# A nanobody against a Leptospira LigB-like protein

How do you grip a surface that is part grease and part water-loving? Our target is a LigB-like protein from Leptospira interrogans, possibly just one domain of it. The site mixes strands and loops, with hydrocarbon side chains close to acids, amides and exposed backbone. Covering hydrocarbon is generally favorable, but a polar group stripped of its water needs a new partner. A binder has to settle both accounts with one shape.

Here is the target: MPAALVSISVSPTNSTVAKGLQENFKATGIFTDNSNSDITDQVTWDSSNTDILSISNASDSHGLASTLNQGNVKVTASIGGIQGSTDFKVTQALEHHHHHH

And here is the starting binder, a 113-residue nanobody: DVQLVESGGGLVQPGGSLRLSCAASESIFSGYAMAWYRQGPGEQRELVAVILKDGGTNYADSVKGRFTISRDNAKNMVYLLMSNLRPEDTAVYYCNRNGLDPWGQGTQVTVSS

The two are predicted to dock like this:
Amino acid sequence: MPAALVSISVSPTNSTVAKGLQENFKATGIFTDNSNSDITDQVTWDSSNTDILSISNASDSHGLASTLNQGNVKVTASIGGIQGSTDFKVTQALEHHHHHH
Amino acid sequence: DVQLVESGGGLVQPGGSLRLSCAASESIFSGYAMAWYRQGPGEQRELVAVILKDGGTNYADSVKGRFTISRDNAKNMVYLLMSNLRPEDTAVYYCNRNGLDPWGQGTQVTVSS
């Protein structure tokens, strides 16, 4: 029988990133024959709050997330009726003090 | 630009078979998972089947064992072979890239005696 997708694992899990930085999420598919494969560019990525974190489904940047505001979100990768997700936290932007001219 | 074109729908008797085809542009198809969805009268669009670029599949419980999704990566084509059709399978069938825009016009399948 052909291998069927059983579950999706999203990484990194439970990550925290300062506002203004990016994170590259990866989706790994787990199949009935116990194989795994990288399905990052095949899943649909979703953020529970796009004001806090946006995540790309564009052809050259699947899974690339941009942190926009402080807060907590859930990041979900889905294909068909199968989902994997992780919590994610955006913290205060890193402060770089330079002389103002 | 032609992006997604579904075809192969029609009127079929219960227990019959039908094969749907989907022609997709390379930019939509190449390297991506593809899926069939359907929408019956007065219903929400529901997932029917998905196929990964390397052939892994997943099916809705209502169609397992009766429907087969396949793809031809050289031709940017996706197919749905429907067997043992039931009146409940009556719907407009859509080919799509895993729930993402754009959507085609779909193809009507009607299962009736």
């Amino acid at each position: 029988m052909p291998a069927a997708l059983v579950s999706i694992s999203v990484s990194p899990t439970n990550s925290t990133v300062a506002k203004g930085l990016q994170e590259n999420f990866k989706a790994t598919g787990i199949f009935t024959d116990n194989s795994n494969s990288d399905i990052t560019d095949q899943v649909t990525w979703d953020s529970s709050n796009t004001d806090i974190l946006s995540i790309s489904n564009a052809s050259d940047s699947h899974g690339l997330a941009s942190t926009l505001n402080q807060g907590n979100v859930k990041v979900t990768a889905s294909i068909g009726g199968i989902q994997g997700s992780t919590d994610f936290k955006v913290t205060q932007a890193l402060e770089h003090h330079h002389h103002h001219h | 630009d032609v992006q997604l074109v579904e075809s192969g729908g029609g009127l079929v008797q219960p227990g019959g078979s039908l094969r749907l085809s989907c022609a997709a542009s390379e930019s939509i198809f190449s390297g991506y998972a593809m899926a069939w969805y359907r929408q019956g009268p007065g219903e929400q669009r529901e997932l029917v089947a998905v196929i990964l670029k390397d052939g892994g599949t997943n099916y809705a419980d209502s169609v397992k064992g009766r429907f087969t999704i396949s793809r031809d990566n050289a031709k940017n084509m996706v197919y749905l072979l429907m067997s043992n059709l039931r009146p409940e399978d009556t719907a407009v069938y859509y080919c799509n890239r895993n729930g993402l825009d754009p959507w085609g016009q779909g193809t009507q399948v009607t299962v009736s005696s």

Every structure you will meet here, and every effect on binding, is computed and not measured. Numbering runs sequentially along each chain and follows no antibody scheme.

At the start, the binder's CDR2 loop supplies much of the contact. Its Leu52 lies against the target's Phe31, Gln42 and Ile79, while Lys53 and Thr57 hydrogen-bond to the target's Gln42 and Leu5, respectively. From CDR1, Ala33 touches the same Gln42 and Ile79, and from CDR3, Asn98 bonds to the target's Gln42, Thr44 and Ser78. All swaps are in the binder, and each mutant is built on and compared with the best design so far, which I call the working design.

## Along the CDR2 loop

We begin with Gly31 to Asn and Lys53 to Ser, a mutant that is predicted to bind more weakly. Gly31 only grazes the target's Gln42, whereas Lys53 rests against it and makes a backbone hydrogen bond to it. The mutant has no reliable docked structure, so we cannot inspect its contacts. Serine may be too short to replace the lysine's packing, but the two swaps cannot be separated.

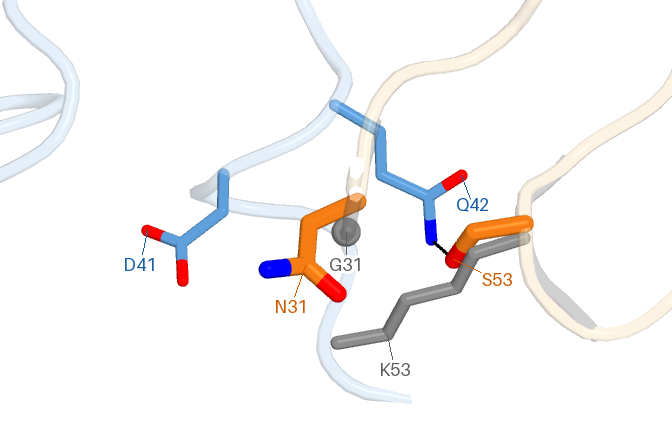
Lys53 to Ser and Gly31 to Asn near the target's Asp41 and Gln42, with old side chains in gray, new ones in orange and target residues in blue. Throughout, dashed lines are the polar contacts of just the one model drawn; the text goes by what most predictions agree on, which may be fewer bonds.

With Asn58 to Ile, the modelled interface improves greatly. The asparagine touches only the target's Ile82, while isoleucine reaches its Leu5, Ile79, Gly80 and Ile82. A branched hydrocarbon presumably suits this greasy patch much better than an amide does. That apparently outweighs some losses in CDR1, where Tyr32 lets go of the target's His62 and Ala33 loosens from its Gln42 and Ile79. This becomes the working design.

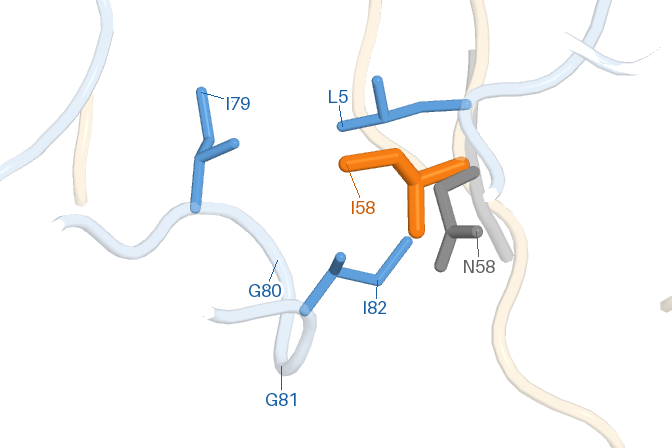
Asn58 to Ile beside the target's Leu5, Ile79, Gly80, Gly81 and Ile82.

Now take Leu52 to Pro with Thr57 to Val. This mutant ranks far lower, and it docks in a different way. Leu52 covers the target's Phe31 and Gln42, but the proline ends up against its Asp51 and Leu68. Thr57 touches the target's Pro2 and pairs backbone to backbone with its Ala3 and Leu5, while the valine holds no lasting contact. Proline may distort the loop, though we cannot assign the damage to either swap alone.

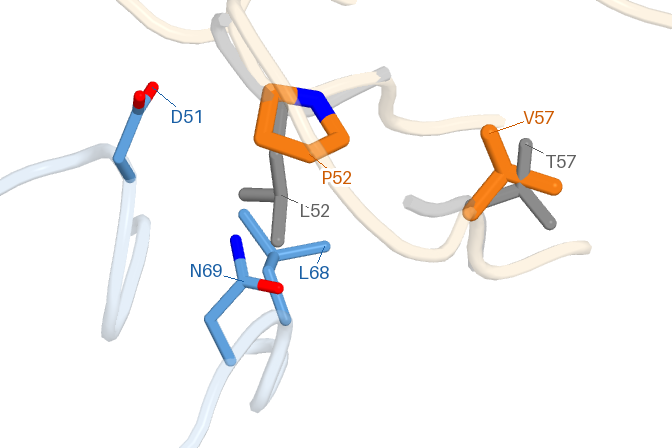
Leu52 to Pro and Thr57 to Val, with the old binder laid onto the new pose and the target's Asp51, Leu68 and Asn69 drawn.

Gly56 to Ile is expected to give a much weaker binder. The glycine just brushes the target's Ala3 and Phe31, and isoleucine does settle onto that phenyl ring. But the binder's Leu52 leaves the ring, Lys53 loses a salt bridge to the target's Asp41, and Thr57 loses its backbone bond to the target's Ala3. Tyr32 regains the target's His62, and Ala33 and Leu52 its Ile79, without making up the difference. My inference is that a bulky side chain here pushes the loop out of place.

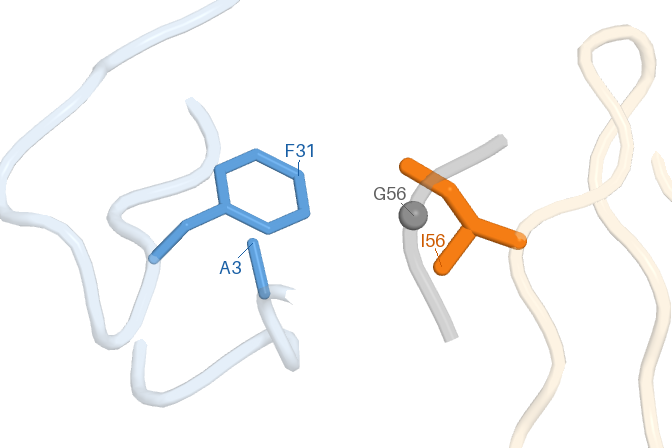
Gly56 to Ile next to the target's Ala3 and Phe31.

## CDR1, position 58 and CDR3

In CDR1 we have Tyr32 to Asn together with Ala33 to Pro, and the pair is predicted to bind more tightly. Position 32 stays marginal: tyrosine skims the target's Gln42 and Ser59, and asparagine only the former. At position 33, the alanine's faint contacts with the target's Gln42 and Ile79 become real packing, and the binder's Asn98 also closes onto that isoleucine. Proline's compact, rigid ring is a plausible cause, but neither swap is tested alone. We carry both forward.

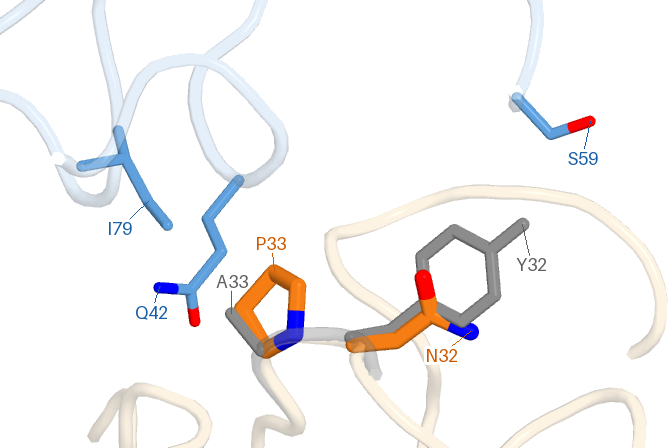
Ala33 to Pro and Tyr32 to Asn with the target's Gln42, Ser59 and Ile79.

Change Ile58 to Tyr, and the modelled interface deteriorates sharply. Tyrosine keeps the target's Gly80 and Ile82, and it both touches Gly81 and hydrogen-bonds to its backbone, but it gives up the target's Leu5 and Ile79. The binder's Pro33 and Asn98 also come off that Ile79, although Leu52 moves onto it. A long, flat ring seems a poor substitute for a compact branch, even with an extra hydrogen bond.

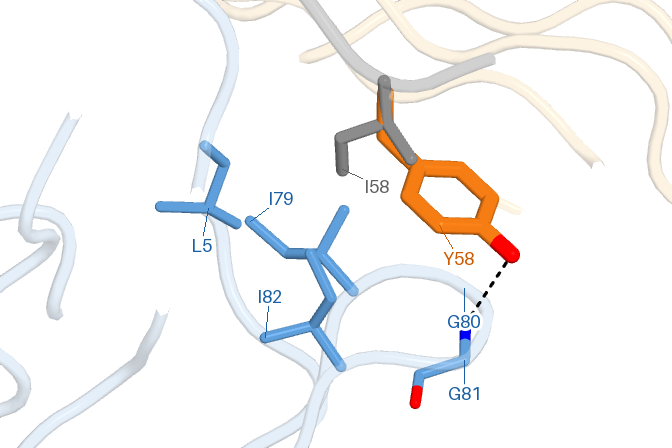
Ile58 to Tyr among the target's Leu5, Ile79, Gly80, Gly81 and Ile82.

Over in CDR3, Leu100 to Ala leaves predicted binding essentially unchanged. The leucine touches the target's Asn57 in the starting design, but in the working design it has no persistent partner, and neither does alanine. There seems to be little to lose by trimming it, and the working design keeps leucine.

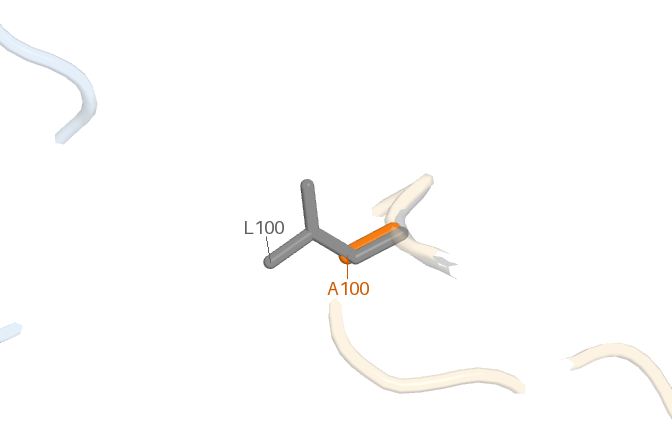
Leu100 to Ala, with no target residue close enough to be drawn.

## Where CDR2 meets the target's N-terminus and Phe31

Thr57 to Pro ranks about level with the working design. Threonine makes backbone hydrogen bonds with the target's Ala3 and Leu5. Proline has no backbone NH to donate, and the Ala3 bond goes, but the Leu5 bond survives and the ring lies against the target's Pro2 and Ala4. It looks like an even trade, and threonine stays.

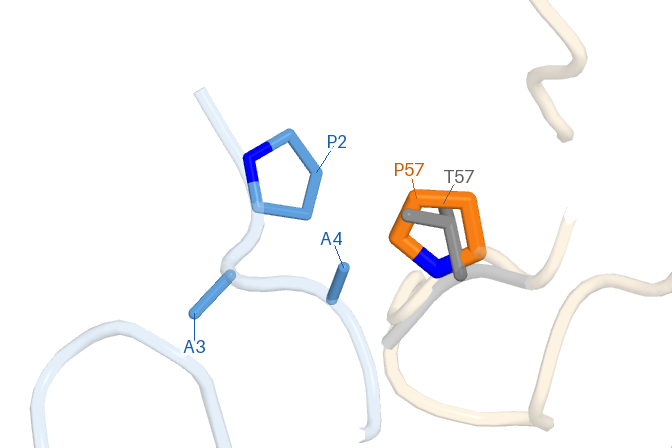
Thr57 to Pro alongside the target's Pro2, Ala3 and Ala4.

The Leu52 to Tyr mutant is predicted to bind far worse. Leucine sits against the target's Phe31 and Gln42, and with tyrosine there is no dependable placement of the binder. The larger ring and its hydroxyl may not fit that space, although we have no new contacts to confirm this.

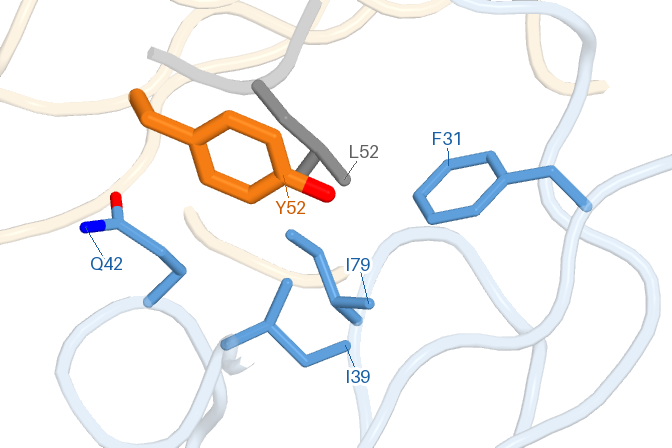
Leu52 to Tyr with the target's Phe31, Ile39, Gln42 and Ile79.

Putting in Asp54 to Tyr and Gly55 to Tyr together gives a far lower rank. Position 54 has no stable contact before or after. Gly55 hardly reaches the target's Pro2 and Ala3, whereas Tyr55 lies on its Ala3, Phe31 and Asp33 and hydrogen-bonds to that aspartate. The binder's Thr57 also picks up the target's Pro2. These gains do not explain the result. Perhaps the turn needs glycine's backbone freedom, but that is a guess.

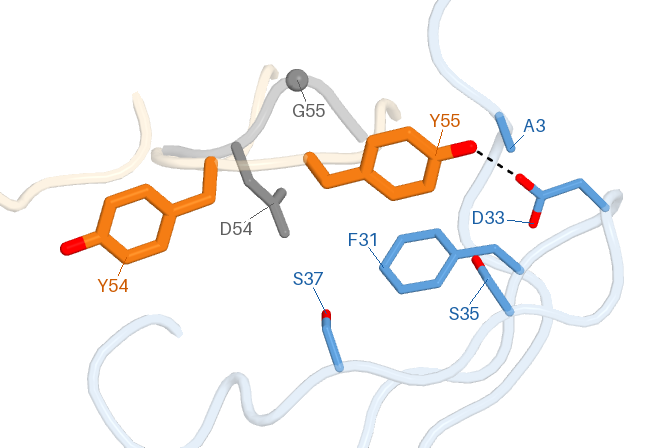
Gly55 to Tyr and Asp54 to Tyr near the target's Ala3, Phe31, Asp33, Ser35 and Ser37.

For Gly56 to Leu combined with Ile58 to Thr, we again expect a much weaker binder. No trustworthy complex emerges to replace the glycine's light touch on the target's Ala3 and Phe31, or the isoleucine's hold on the greasy patch. Either swap could be responsible, since one adds bulk to the turn and the other trades hydrocarbon for a hydroxyl.

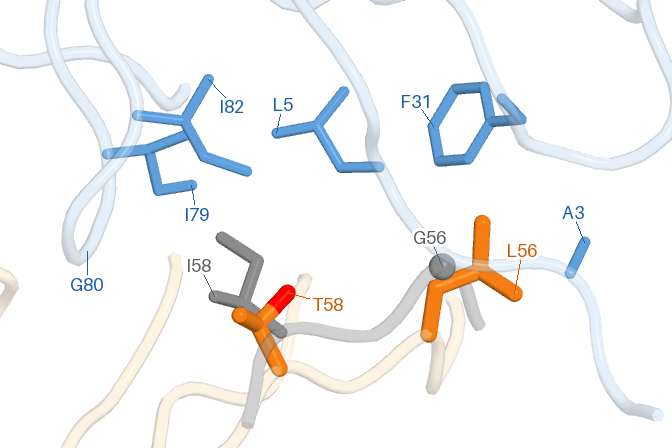
Ile58 to Thr and Gly56 to Leu with the target's Ala3, Leu5, Phe31, Ile79, Gly80 and Ile82.

Asp54 to Gly with Thr57 to Asn makes no appreciable difference to predicted binding. Neither aspartate nor glycine at 54 stays in touch with the target, and Asn57 keeps both of threonine's backbone bonds to the target's Ala3 and Leu5. This suggests that position 57 works mainly through its main chain. Neither swap is kept.

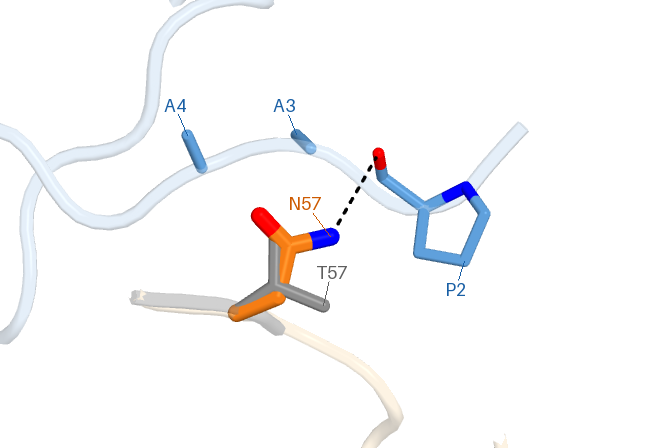
Thr57 to Asn beside the target's Pro2, Ala3 and Ala4.

## The patch around the target's Leu5, Ile79 and Ile82

Ile58 to Asp is predicted to bind far more weakly. Isoleucine spans the target's Leu5, Ile79, Gly80 and Ile82, while the aspartate mutant has no convincing docked position. A carboxylate is costly to pull out of water, and these residues offer no positive charge in return, which is a likely reason.

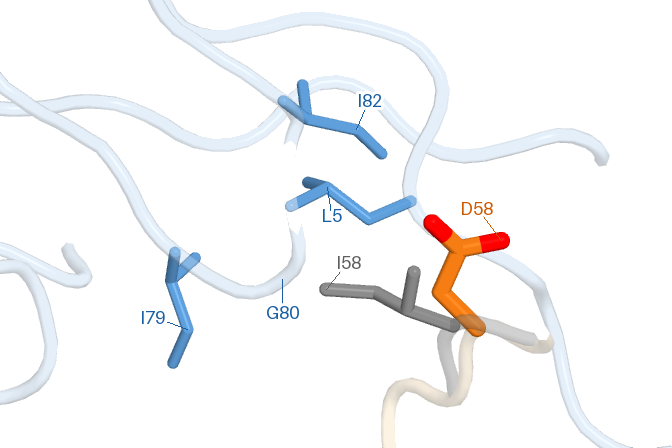
Ile58 to Asp, with the mutant laid onto the earlier design's pose by the target's Leu5, Ile79, Gly80 and Ile82.

Ile58 to Asn, which restores the starting residue, also ranks far lower. Once again the isoleucine's contacts give way to an uncertain complex. Asparagine is neutral, so charge cannot be the whole story, and losing hydrocarbon against this patch seems to be enough.

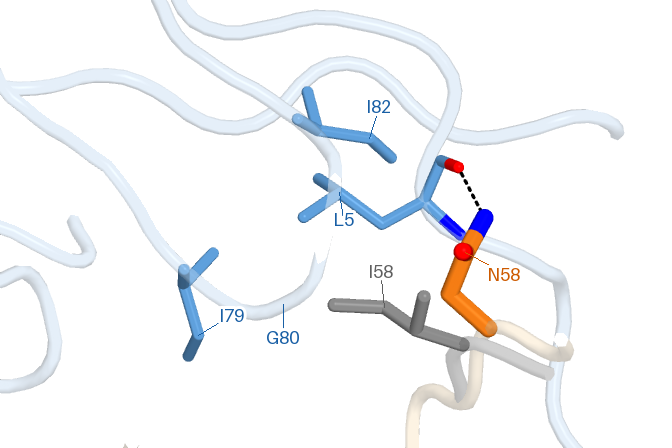
Ile58 to Asn facing the target's Leu5, Ile79, Gly80 and Ile82.

With Gly56 to Tyr and Ile58 to Ser, the mutant is predicted to bind much worse, and its placement on the target is unresolved. A large ring replaces the glycine near the target's Phe31, and a small polar group replaces the isoleucine on the greasy patch. Both resemble swaps that fare badly alone, so we cannot apportion the loss.

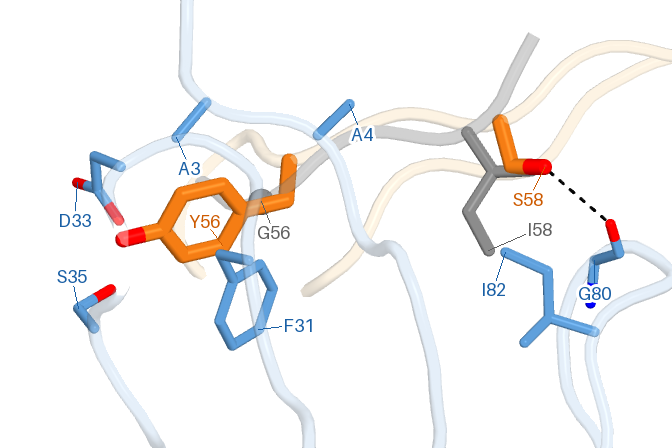
Ile58 to Ser and Gly56 to Tyr, with target residues including Ala3, Phe31, Asp33, Gly80 and Ile82.

## The side facing the target's Ile39, Asp41 and Gln42

Ser30 to Arg with Asp54 to Met is expected to make a stronger binder. Position 30 has no regular partner either way. Where aspartate makes no lasting contact, however, methionine reaches the target's Ile39. The binder's Gly31 also gains a backbone hydrogen bond to the target's Gln42, while Leu52 slips off that glutamine. A flexible nonpolar chain on an isoleucine is the visible explanation, but the pair also makes the binder more positive near an acidic stretch, and neither swap is isolated. Both enter the working design.

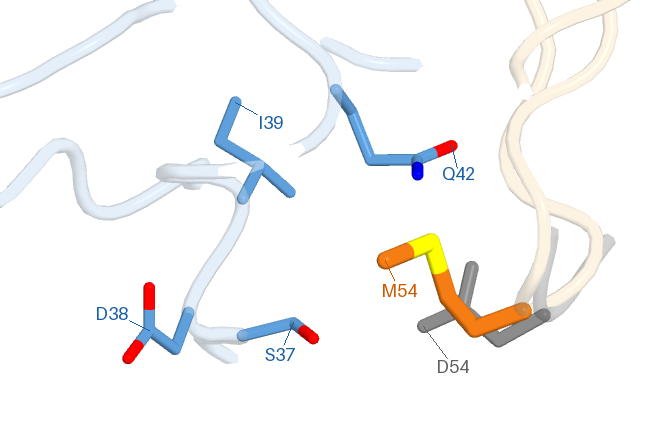
Asp54 to Met near the target's Ser37, Asp38, Ile39 and Gln42.

Under Met54 to Asn and Gly56 to Leu, the modelled interface deteriorates greatly. Asparagine gives up the target's Ile39 and merely grazes its Ser37. Leu56 presses onto the target's Phe31, which glycine scarcely touches, and the binder's Leu52 shifts from that ring back to the target's Gln42. Thr57 loses its bond to the target's Ala3, and Ile58 loses the target's Ile82. This echoes isoleucine at 56 and suggests crowding, though removing the methionine may contribute too.

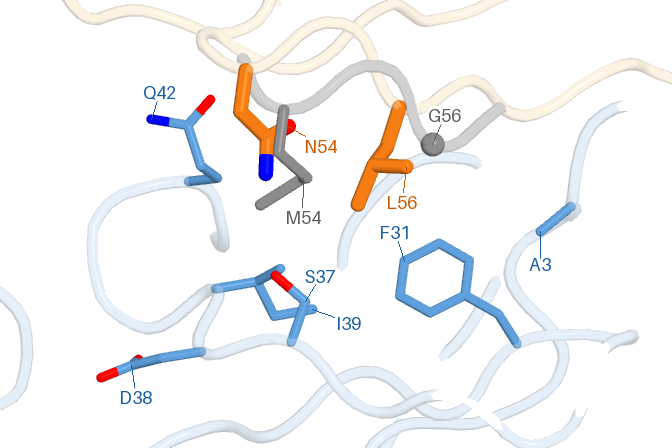
Met54 to Asn and Gly56 to Leu with the target's Ala3, Phe31, Ser37, Asp38, Ile39 and Gln42.

Pro33 to Lys drops the rank a long way. Proline nestles against the target's Gln42 and Ile79, and the lysine mutant yields no credible arrangement of the two chains. A long, charged side chain probably cannot be accommodated where a small ring fits.

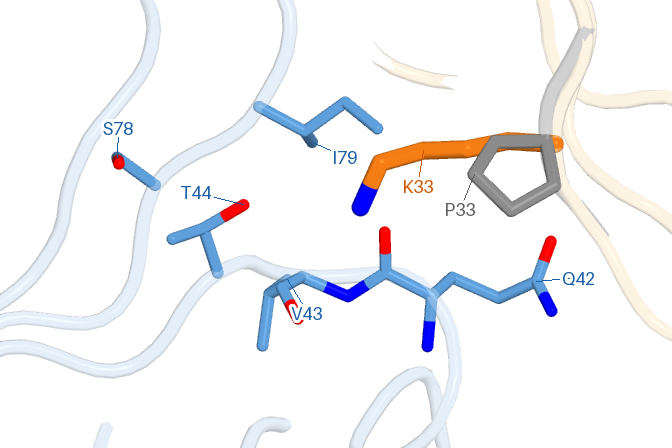
Pro33 to Lys, with the mutant laid onto the earlier design's pose by the target's Gln42, Val43, Thr44, Ser78 and Ile79.

Asn32 to Glu with Lys53 to Arg is predicted to bind far less tightly. Arginine keeps everything lysine has: the salt bridge to the target's Asp41, and both the backbone bond and the packing with its Gln42. Glutamate loses asparagine's slight touch on that glutamine, and the binder's Gly31 loses its hydrogen bond to it. These small changes hardly account for so large a drop. A new acid near an acidic surface is a possible cause, but arginine is not cleared.

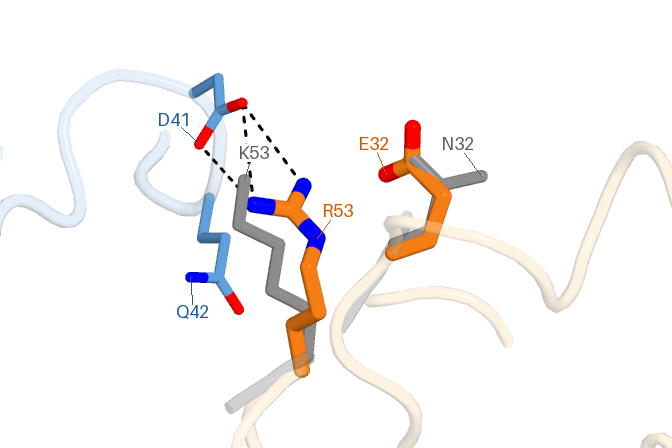
Lys53 to Arg and Asn32 to Glu by the target's Asp41 and Gln42.

## The whole interface

The best design overall is the working design carrying Ser30 to Arg, Tyr32 to Asn, Ala33 to Pro, Asp54 to Met and Asn58 to Ile. It ranks far higher than the start, and its interface is predicted with confidence.

Its sequence is: DVQLVESGGGLVQPGGSLRLSCAASESIFRGNPMAWYRQGPGEQRELVAVILKMGGTIYADSVKGRFTISRDNAKNMVYLLMSNLRPEDTAVYYCNRNGLDPWGQGTQVTVSS

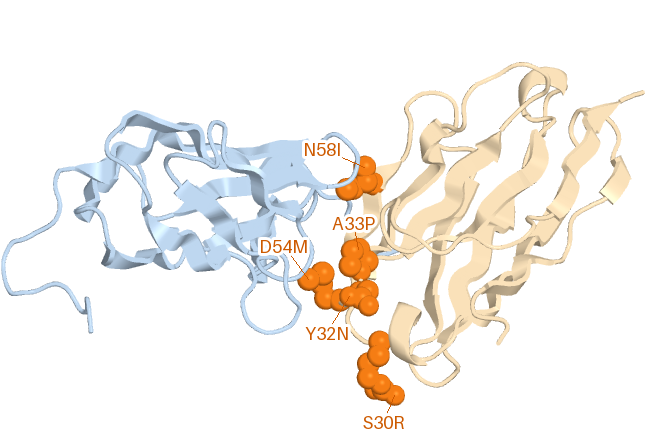
The final complex, with the target in pale blue, the binder in pale orange and the side chains that differ from the start as orange spheres.

So what does this target want? Above all, the predictions favor a branched hydrocarbon at binder position 58, where isoleucine covers the target's Leu5, Ile79, Gly80 and Ile82. Around it, the binder's Leu47 rests on the target's Gly80, Val50 on its Ile79, and Leu52 on its Phe31 and Ile79. The predictions also favor a compact proline at 33 and a methionine at 54 reaching the target's Ile39, although each arrives with a companion swap.

Polar contacts complete the modelled interface. The binder's Lys53 pairs with the target's Asp41, the backbones of Gly31 and Lys53 bond to its Gln42, and Asn98 bonds to its Thr44. Position 57 meets the target's N-terminal backbone about equally well as threonine, asparagine or proline, and position 100 can be trimmed.

The predictions argue against polar residues or tyrosine at 58, tyrosine at 52, lysine at 33 and bulk in place of Gly56. Less certainly, they favor keeping Gly55 and avoiding an acid at 32. Throughout, they favor new contacts that leave the packing and backbone bonds of CDR2 largely in place.